The chemical problem was a surface made almost entirely of loops. On the small subunit of nitrite reductase [NAD(P)H] from Gammaproteobacteria, the chosen site brought together nonpolar side chains (Pro56, Phe57, Ile92, Met97, Val99, Ala100, Leu101, Pro102, Leu121 and Val122), a few polar or charged ones (His89, Thr90, Thr98 and Arg120), and stretches of backbone able to hydrogen-bond. A binder therefore had to cover greasy, uneven ground while also satisfying exposed polar backbone groups. The sequence shown may be only one domain of the protein.

Target sequence: MNSKVHLDNMNSAGWQDVCATDDVMPGTGVAARIQGIQVALFHTEDGFFAIANHDPFSDANVLSRGILGDISGKLVVASPVYKQHFCLHTGICLEDMTVALPTWPVTVRDGRVLVSHQARLV

The binder was a nanobody, a single antibody domain that reaches its target mainly through three loops, CDR1, CDR2 and CDR3. Residues are numbered sequentially along each chain, not by an antibody scheme.

Starting nanobody: QVQLQESGGGLVQAGGSLRLSCAASEHISSFFVLGWFRQAPGKEREFVAAILVAYGITYYADSVKGRFTISRDNAKRTQYLQMSSLKPEDTAVYYCAATTKGAHLTRPGTFDYWGQGTQVTVSS

The predicted pose of the binder on its target:
């Protein structure tokens, strides 16, 4: 089976092949570009999560360098600059609920991390 | 190109009610946040209400809490602002707004798409 042809079919179905699962160590994140938007992709014990890389409090693309954690049962990333926490499921800032970032669906197929072209929809 | 169009504005007596509608050229589930802003003559455009579309979480300016309700109907590609207990201070042009990008949900600069506005006038 030709892996390039298979992954090209996923791209035409609205998914972008970003990396291998092993390219992101558990507990860490990397920056990726999805349809022109810089996205932070995290490898957590619950799987892969993607959230906008732009931190609106520091006005910098830094969330991929943030620290993963759990606060009151919520999986979060803490910004490396001012330490605000964003829920990886919802994108909502824990310290200020009027601040929220989009998240992207992520799936794994054939050892590849695929991120949706579109941020999470209802 | 995304287009938003408000309707339902008009003249209403103080204490009355009015429902504003905002029709979108795309499914409203395509947006991260939908919002309403207003601008009175000589004032800056101010936040009124927003909804985080995926989760149904709503936000309101303190001046309208308990009186205004934001909602949407995905099938009709429409968001609504139900206004009750209207006051003369609510007189303004009301704008619907949307974004796919998010961040500061109560700031106009967050929103990429805007309607042309609809006038609401509340007489005393």
């Amino acid at each position: 089976m030709n892996s390039k042809v298979h992954l090209d079919n996923m791209n035409s179905a609205g998914w972008q092949d970003v990396c291998a699962t092993d390219d992101v160590m558990p507990g860490t994140g990397v920056a990726a570009r999805i349809q022109g938007i810089q996205v932070a992709l995290f490898h957590t014990e619950d799987g892969f999560f993607a959230i906008a890389n732009h931190d609106p409090f520091s006005d910098a693309n830094v969330l991929s360098r943030g620290i993963l954690g759990d606060i009151s049962g919520k999986l979060v990333v803490a910004s490396p600059v001012y330490k605000q926490h964003f829920c990886l499921h919802t994108g909502i800032c824990l310290e200020d609920m009027t601040v929220a970032l989009p998240t992207w669906p992520v799936t794994v197929r054939d050892g590849r991390v695929l991120v949706s072209h579109q941020a999470r929809l209802v | 190109q995304v287009q938003l169009q408000e309707s339902g504005g008009g003249l209403v007596q103080a204490g009355g009610s009015l429902r504003l509608s905002c029709a979108a050229s795309e499914h409203i589930s395509s947006f991260f946040v939908l919002g309403w802003f207003r601008q009175a003559p000589g004032k800056e455009r101010e936040f009124v209400a927003a909804i985080l579309v995926a989760y149904g979480i709503t936000y309101y300016a303190d001046s309208v809490k308990g009186r205004f309700t934001i909602s949407r109907d995905n099938a009709k590609r429409t968001q609504y602002l139900q206004m009750s207990s209207l006051k003369p201070e609510d007189t303004a042009v009301y704008y619907c707004a949307a974004t796919t990008k998010g961040a500061h949900l109560t700031r106009p600069g967050t929103f990429d798409y805007w309607g042309q506005g609809t006038q609401v006038t509340v007489s005393s």

Everything reported here, structures and outcomes alike, was a computer model's estimate of binding and not a laboratory measurement.

In the starting model, Phe32 in CDR1 covered the target's Ala100, Leu101 and Pro102. From CDR2, Leu52 met Ile92 and Ala100, Val53 met Val122, and the side chains of Tyr55 and Tyr59 hydrogen-bonded to the backbone of His89 and Met97. In CDR3, Ala103 and Leu105 paired backbone to backbone with Ala100 and Thr98, His104 sat against Pro56 and Val99, and Thr106 touched Thr98. This nanobody was the first current lead.

The first mutant carried Phe32 to Trp, in CDR1, where the phenylalanine ring lay against the target's Ala100, Leu101 and Pro102. The substitution was predicted to be strongly deleterious, and the current lead stayed as it was. The model no longer settled on a reliable binding arrangement, so there were no new contacts to read. Tryptophan is also aromatic but larger, and its extra bulk may not have fitted here.

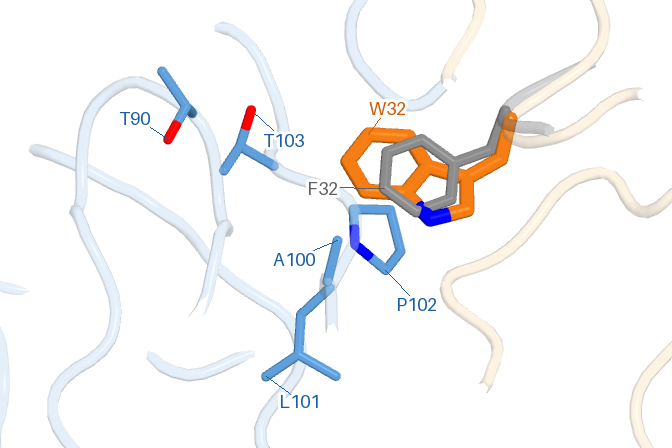
Phe32 to Trp, laid onto the earlier design's pose, with the old side chain in gray, the new one in orange and target residues including Ala100, Leu101 and Pro102 in blue. Each close-up shows one of several predicted models, with close polar atoms joined by dashes; a bond that most other predictions lack is treated as absent in the text.

The next mutant combined Tyr55 to His in CDR2 with His104 to Phe in CDR3. Tyr55 had hydrogen-bonded through its side chain to the backbone of His89 and touched Thr90; His104 had bonded in the same way to the backbone of Pro56 while resting on Pro56 and Val99. Together the substitutions were predicted to be beneficial, and this mutant became the current lead. His55 kept Thr90 but lost the bond to His89, while Phe104 covered Pro56, Phe57 and Val99. A nonpolar ring plausibly suits that greasy patch, though the pair was never separated, so neither change can claim the gain.

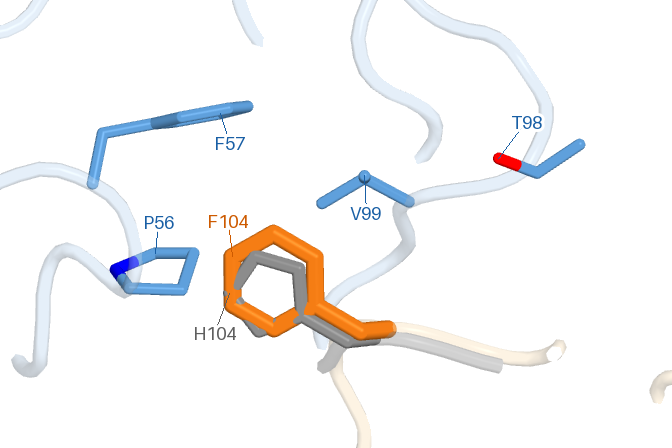
His104 to Phe beside the target's Pro56, Phe57, Thr98 and Val99.

Phe104 to Leu then tested the same CDR3 position, with Phe104 touching Pro56, Phe57 and Val99 beforehand. The prediction was severely deleterious, and the lead did not change. No dependable pose remained. Leucine is nonpolar too, so greasiness alone was apparently not enough; the loss of the aromatic ring is the likely reason.

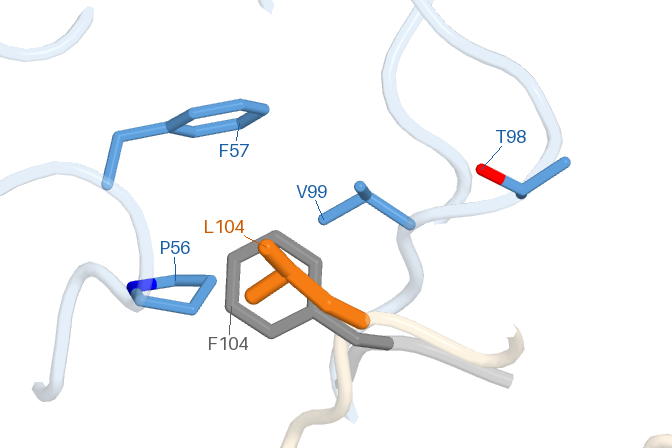
Phe104 to Leu beside the target's Pro56, Phe57, Thr98 and Val99.

Another mutant paired Phe32 to Gly with Ala54 to Gly. Phe32 still covered Ala100, Leu101 and Pro102, whereas Ala54, in CDR2, made only a glancing contact with Arg120. This pair was predicted to be highly deleterious and was not carried forward. The model again found no trustworthy arrangement. Glycine has no side chain with which to replace the ring at position 32, a plausible cause, but the two effects cannot be told apart.

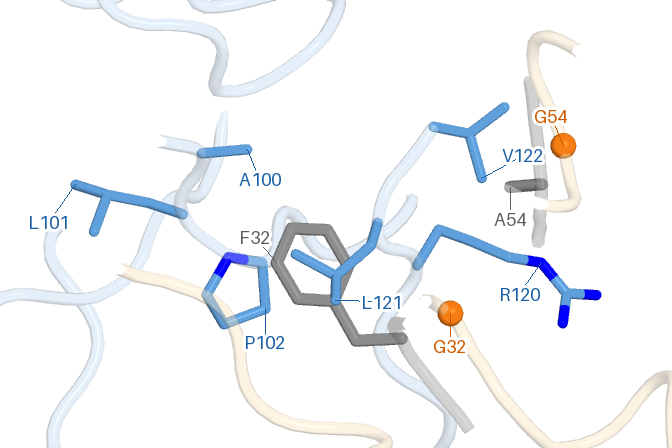
Phe32 to Gly and Ala54 to Gly near the target's Ala100, Leu101, Pro102 and Arg120.

Phe32 to Leu was tried alone, against the same three target residues, Ala100, Leu101 and Pro102. It was predicted to be deleterious, though less drastically than tryptophan, and the current lead was kept. Leu32 held on to Pro102 and reached Ala119, but gave up Ala100 and Leu101. A smaller side chain without a ring probably covered less of this nonpolar surface.

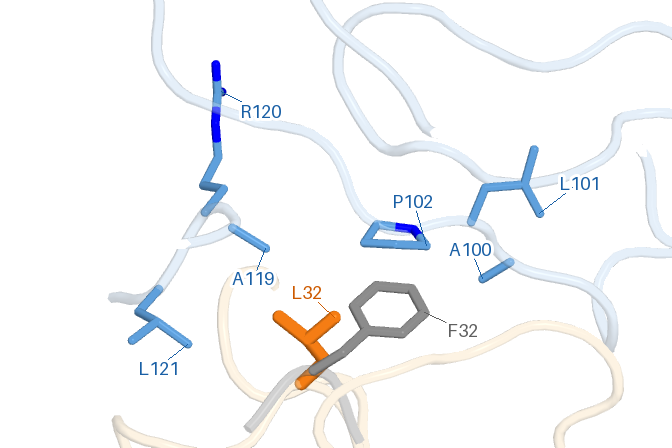
Phe32 to Leu near the target's Ala100, Leu101, Pro102 and Ala119.

The following mutant joined Phe32 to Lys with Ala103 to Gly. Phe32 had its usual contacts with Ala100, Leu101 and Pro102; Ala103, in CDR3, touched Pro56 and paired backbone to backbone with Ala100. The combination was predicted to be profoundly deleterious, leaving the lead in place. No steady pose survived. A positive charge is a poor match for the nonpolar surface that Phe32 had covered, which may explain part of the loss, but the share due to Ala103 is unknown.

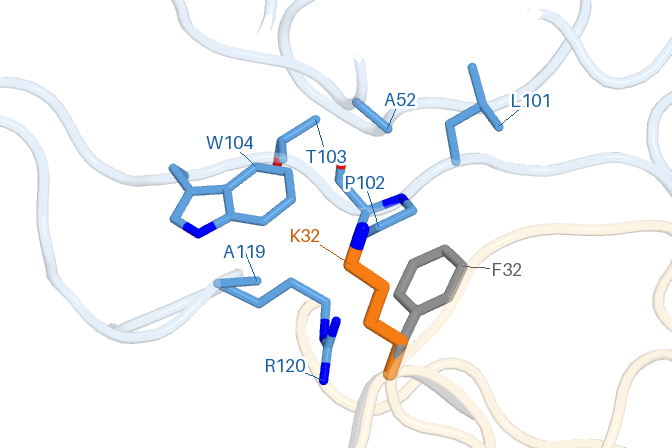
Phe32 to Lys, laid onto the earlier design's pose, near the target's Leu101, Pro102 and Ala119.

Position 104 came up again with Phe104 to Ser, replacing the ring that lay on Pro56, Phe57 and Val99. This substitution was predicted to be deleterious, and the current lead stood. Ser104 made only faint contact with Thr98 and Val99. A small polar side chain could hardly replace a large nonpolar one. The contacts do not explain why serine fared less badly than leucine.

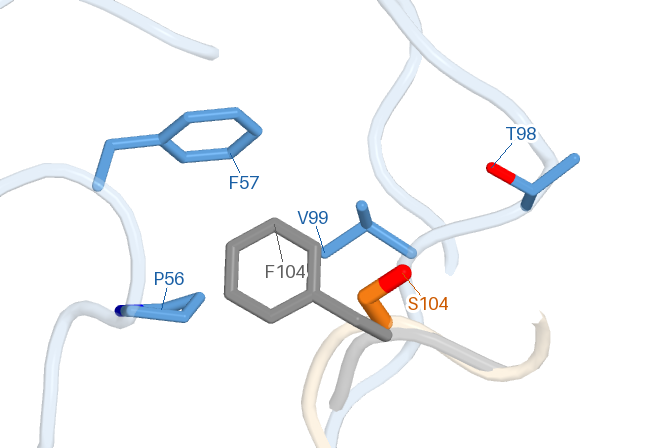
Phe104 to Ser beside the target's Pro56, Phe57, Thr98 and Val99.

In CDR2, Ala54 to Val changed a residue that only grazed the target's Arg120. The mutant was predicted to be beneficial and became the current lead. Val54 now made a substantial contact with Arg120. The likely reason is simple: valine is larger than alanine and offers more surface for contact.

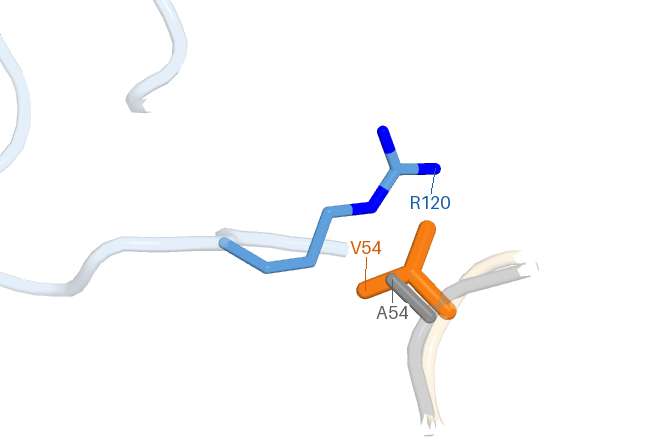
Ala54 to Val beside the target's Arg120.

Two loops changed together in the mutant with Phe32 to Tyr and Leu105 to Asn. Phe32 covered Ala100, Leu101 and Pro102, while Leu105 in CDR3 touched Thr98 and Ala100 and paired with Thr98 through its backbone. The result was predicted to be markedly deleterious, so neither substitution was retained. The binding arrangement became unreliable. Both changes added polarity where nonpolar side chains had been, a possible cause, but the test cannot say which one mattered more.

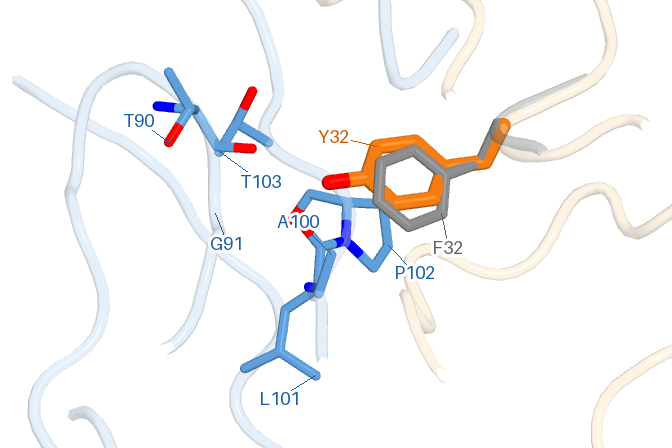
Phe32 to Tyr, laid onto the earlier design's pose, near the target's Ala100, Leu101 and Pro102.

Phe32 to Pro was combined with Tyr59 to Asn. Besides the contacts of Phe32 with Ala100, Leu101 and Pro102, this put at stake those of Tyr59 in CDR2, whose side chain hydrogen-bonded to the backbone of Met97 and lay against Met97 and Thr98. The pair was predicted to be heavily deleterious, and the current lead remained. Again the model gave no dependable pose. Both substitutions removed an aromatic ring, which is a reasonable suspicion, not an isolated cause.

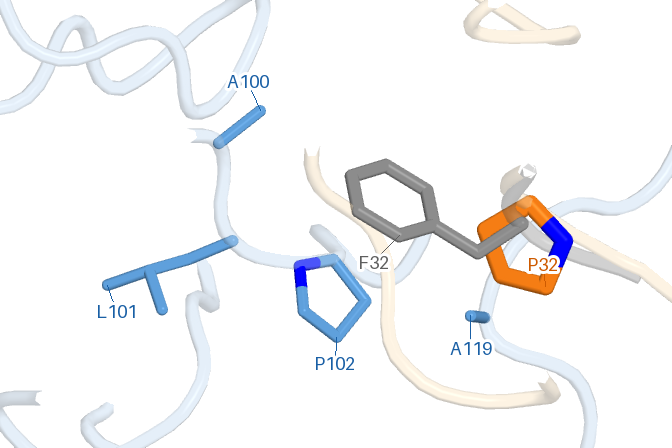
Phe32 to Pro, laid onto the earlier design's pose, near the target's Ala100, Leu101, Pro102 and Ala119.

The next mutant brought Val53 to Gly in CDR2 and Phe111 to Tyr in CDR3. In the current lead, neither residue held a lasting contact with the target. Together they were predicted to be beneficial, and both were carried forward. Gly53 only brushed Leu121 and Val122, and Tyr111 still made no steady contact. The gains lay elsewhere: Phe31 formed a backbone-to-backbone hydrogen bond with Val122, and Leu34 and Arg72 came to rest on Val122, while Leu105 lost Ala100. The smaller residue at 53 may have allowed a closer approach, but the credit cannot be divided.

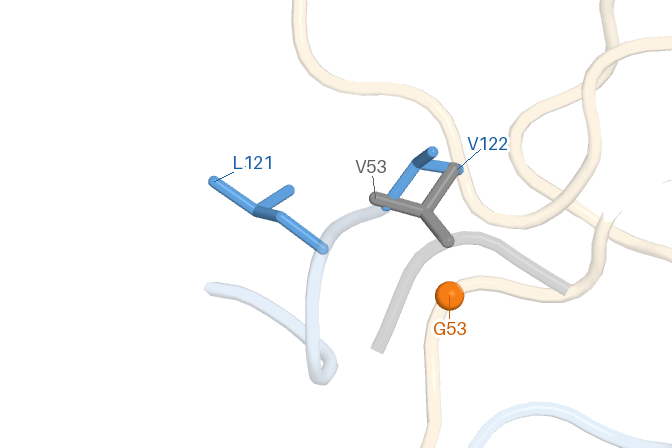
Val53 to Gly near the target's Leu121 and Val122.

Gly53 to Asp followed, at a position in only light contact with Leu121 and Val122. It was predicted to be deleterious, and glycine was kept. Asp53 made slight contact with Arg120 and Val122, and the backbone bond between Phe31 and Val122 disappeared. An acidic side chain near Arg120 might have been expected to help, but any such attraction did not make up for the loss. Placing a charge beside nonpolar Val122 is one likely drawback.

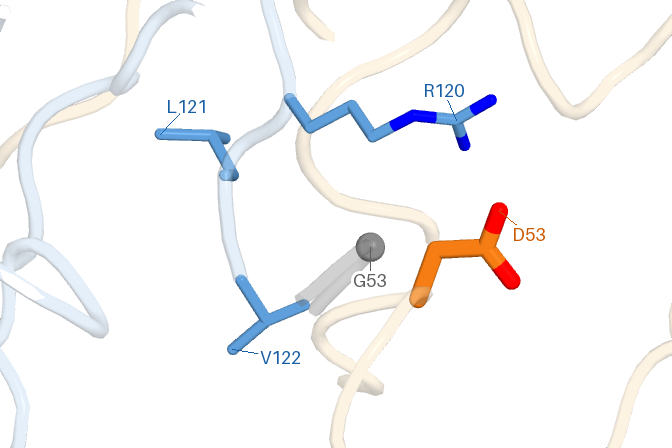
Gly53 to Asp near the target's Arg120, Leu121 and Val122.

A further mutant changed Phe31 to Leu in CDR1 and Leu52 to Tyr in CDR2. Phe31 was bonded to Val122 through its backbone, and Leu52 lay against Ile92 and Ala100. This double substitution was predicted to be gravely deleterious and left the lead untouched. No reliable pose was found. Tyrosine is bulkier and more polar than leucine, so it may have suited the space beside Ile92 and Ala100 poorly, but the contribution of Phe31 remains unresolved.

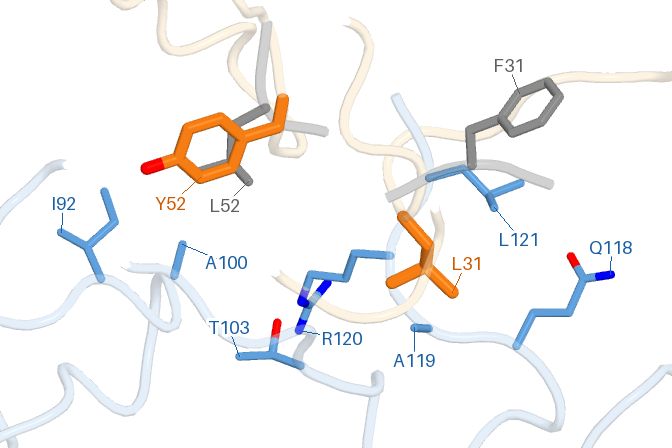
Leu52 to Tyr and Phe31 to Leu, laid onto the earlier design's pose, near target residues including Ile92 and Ala100.

Leu105 to Ser tested CDR3 by itself. Leu105 touched Thr98 and shared a backbone-to-backbone hydrogen bond with it. The substitution was predicted to be extremely deleterious, and leucine stayed. The model lost its confident arrangement. Serine is smaller and polar, so the loss of nonpolar bulk is the probable reason.

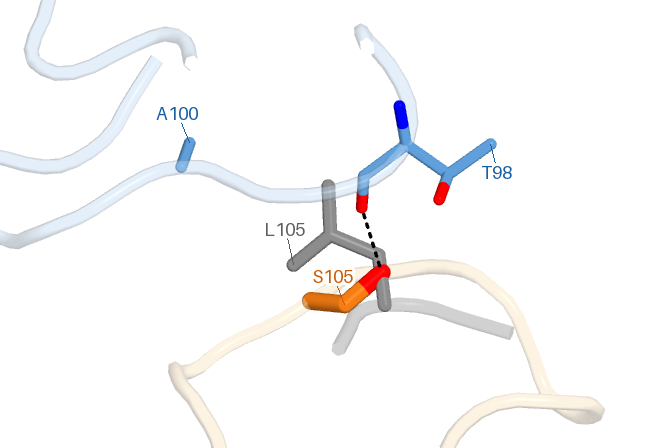
Leu105 to Ser near the target's Thr98 and Ala100.

Ile28 to Thr altered a CDR1 residue with no steady contact with the target. The mutant was predicted to be beneficial and became the current lead. Thr28 did not touch the target either. Instead, Ser30 and Val54 gained contact with Val122, and the side chain of Arg72 hydrogen-bonded to that residue's backbone, while Leu34 and Arg72 lost their earlier packing against it. Any benefit was therefore indirect, and the contacts do not show how threonine produced it.

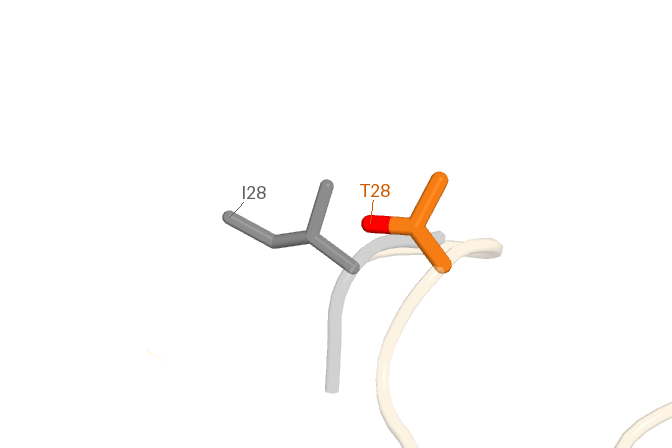
Ile28 to Thr, with the old binder laid onto the new pose and no target residue close enough to be drawn.

That last mutant was the overall best, and its predicted binding was far better than the starting nanobody's. It carried Ile28 to Thr, Val53 to Gly, Ala54 to Val, Tyr55 to His, His104 to Phe and Phe111 to Tyr.

Final nanobody: QVQLQESGGGLVQAGGSLRLSCAASEHTSSFFVLGWFRQAPGKEREFVAAILGVHGITYYADSVKGRFTISRDNAKRTQYLQMSSLKPEDTAVYYCAATTKGAFLTRPGTYDYWGQGTQVTVSS

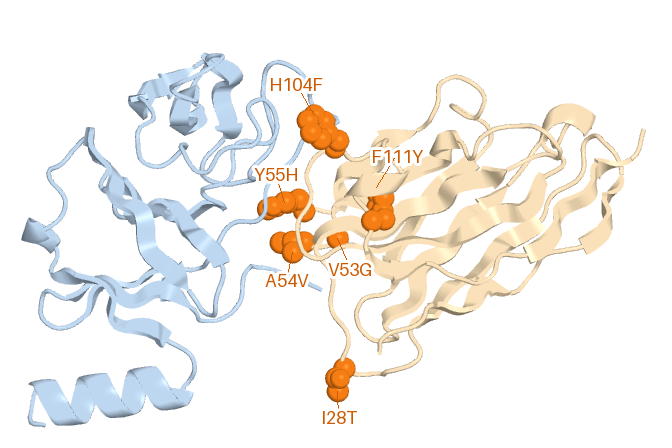
The whole final complex, with the target in pale blue, the binder in pale orange and the side chains that differ from the start as orange spheres.

What the predictions favor at this site is a nonpolar, well-fitted core framed by hydrogen bonds to the target's backbone. Position 32 wants phenylalanine against Ala100, Leu101 and Pro102: tryptophan and leucine each did worse alone, and glycine, lysine, tyrosine and proline failed in company with other changes. Position 104 favors phenylalanine against Pro56, Phe57 and Val99, clearly over leucine or serine, though its advantage over histidine was seen only alongside the change at 55. Position 105 wants leucine near Thr98, not serine.

Around Arg120 and Val122, valine at 54 is favored over alanine, and glycine at 53 over aspartate. Leu52, Tyr59 and Ala103 are best left alone, since every mutant that altered them did much worse, although always with a second substitution present. Tyr59 and, in the final model, His55 show how a polar side chain can earn its place, by bonding to the backbone of Met97 and Thr90. The things to avoid are polar or charged replacements in the nonpolar core, and the assumption that any greasy residue can stand in for a fitted ring. Thr28 adds a caution: a residue that never touches the target may still shift the predicted interface.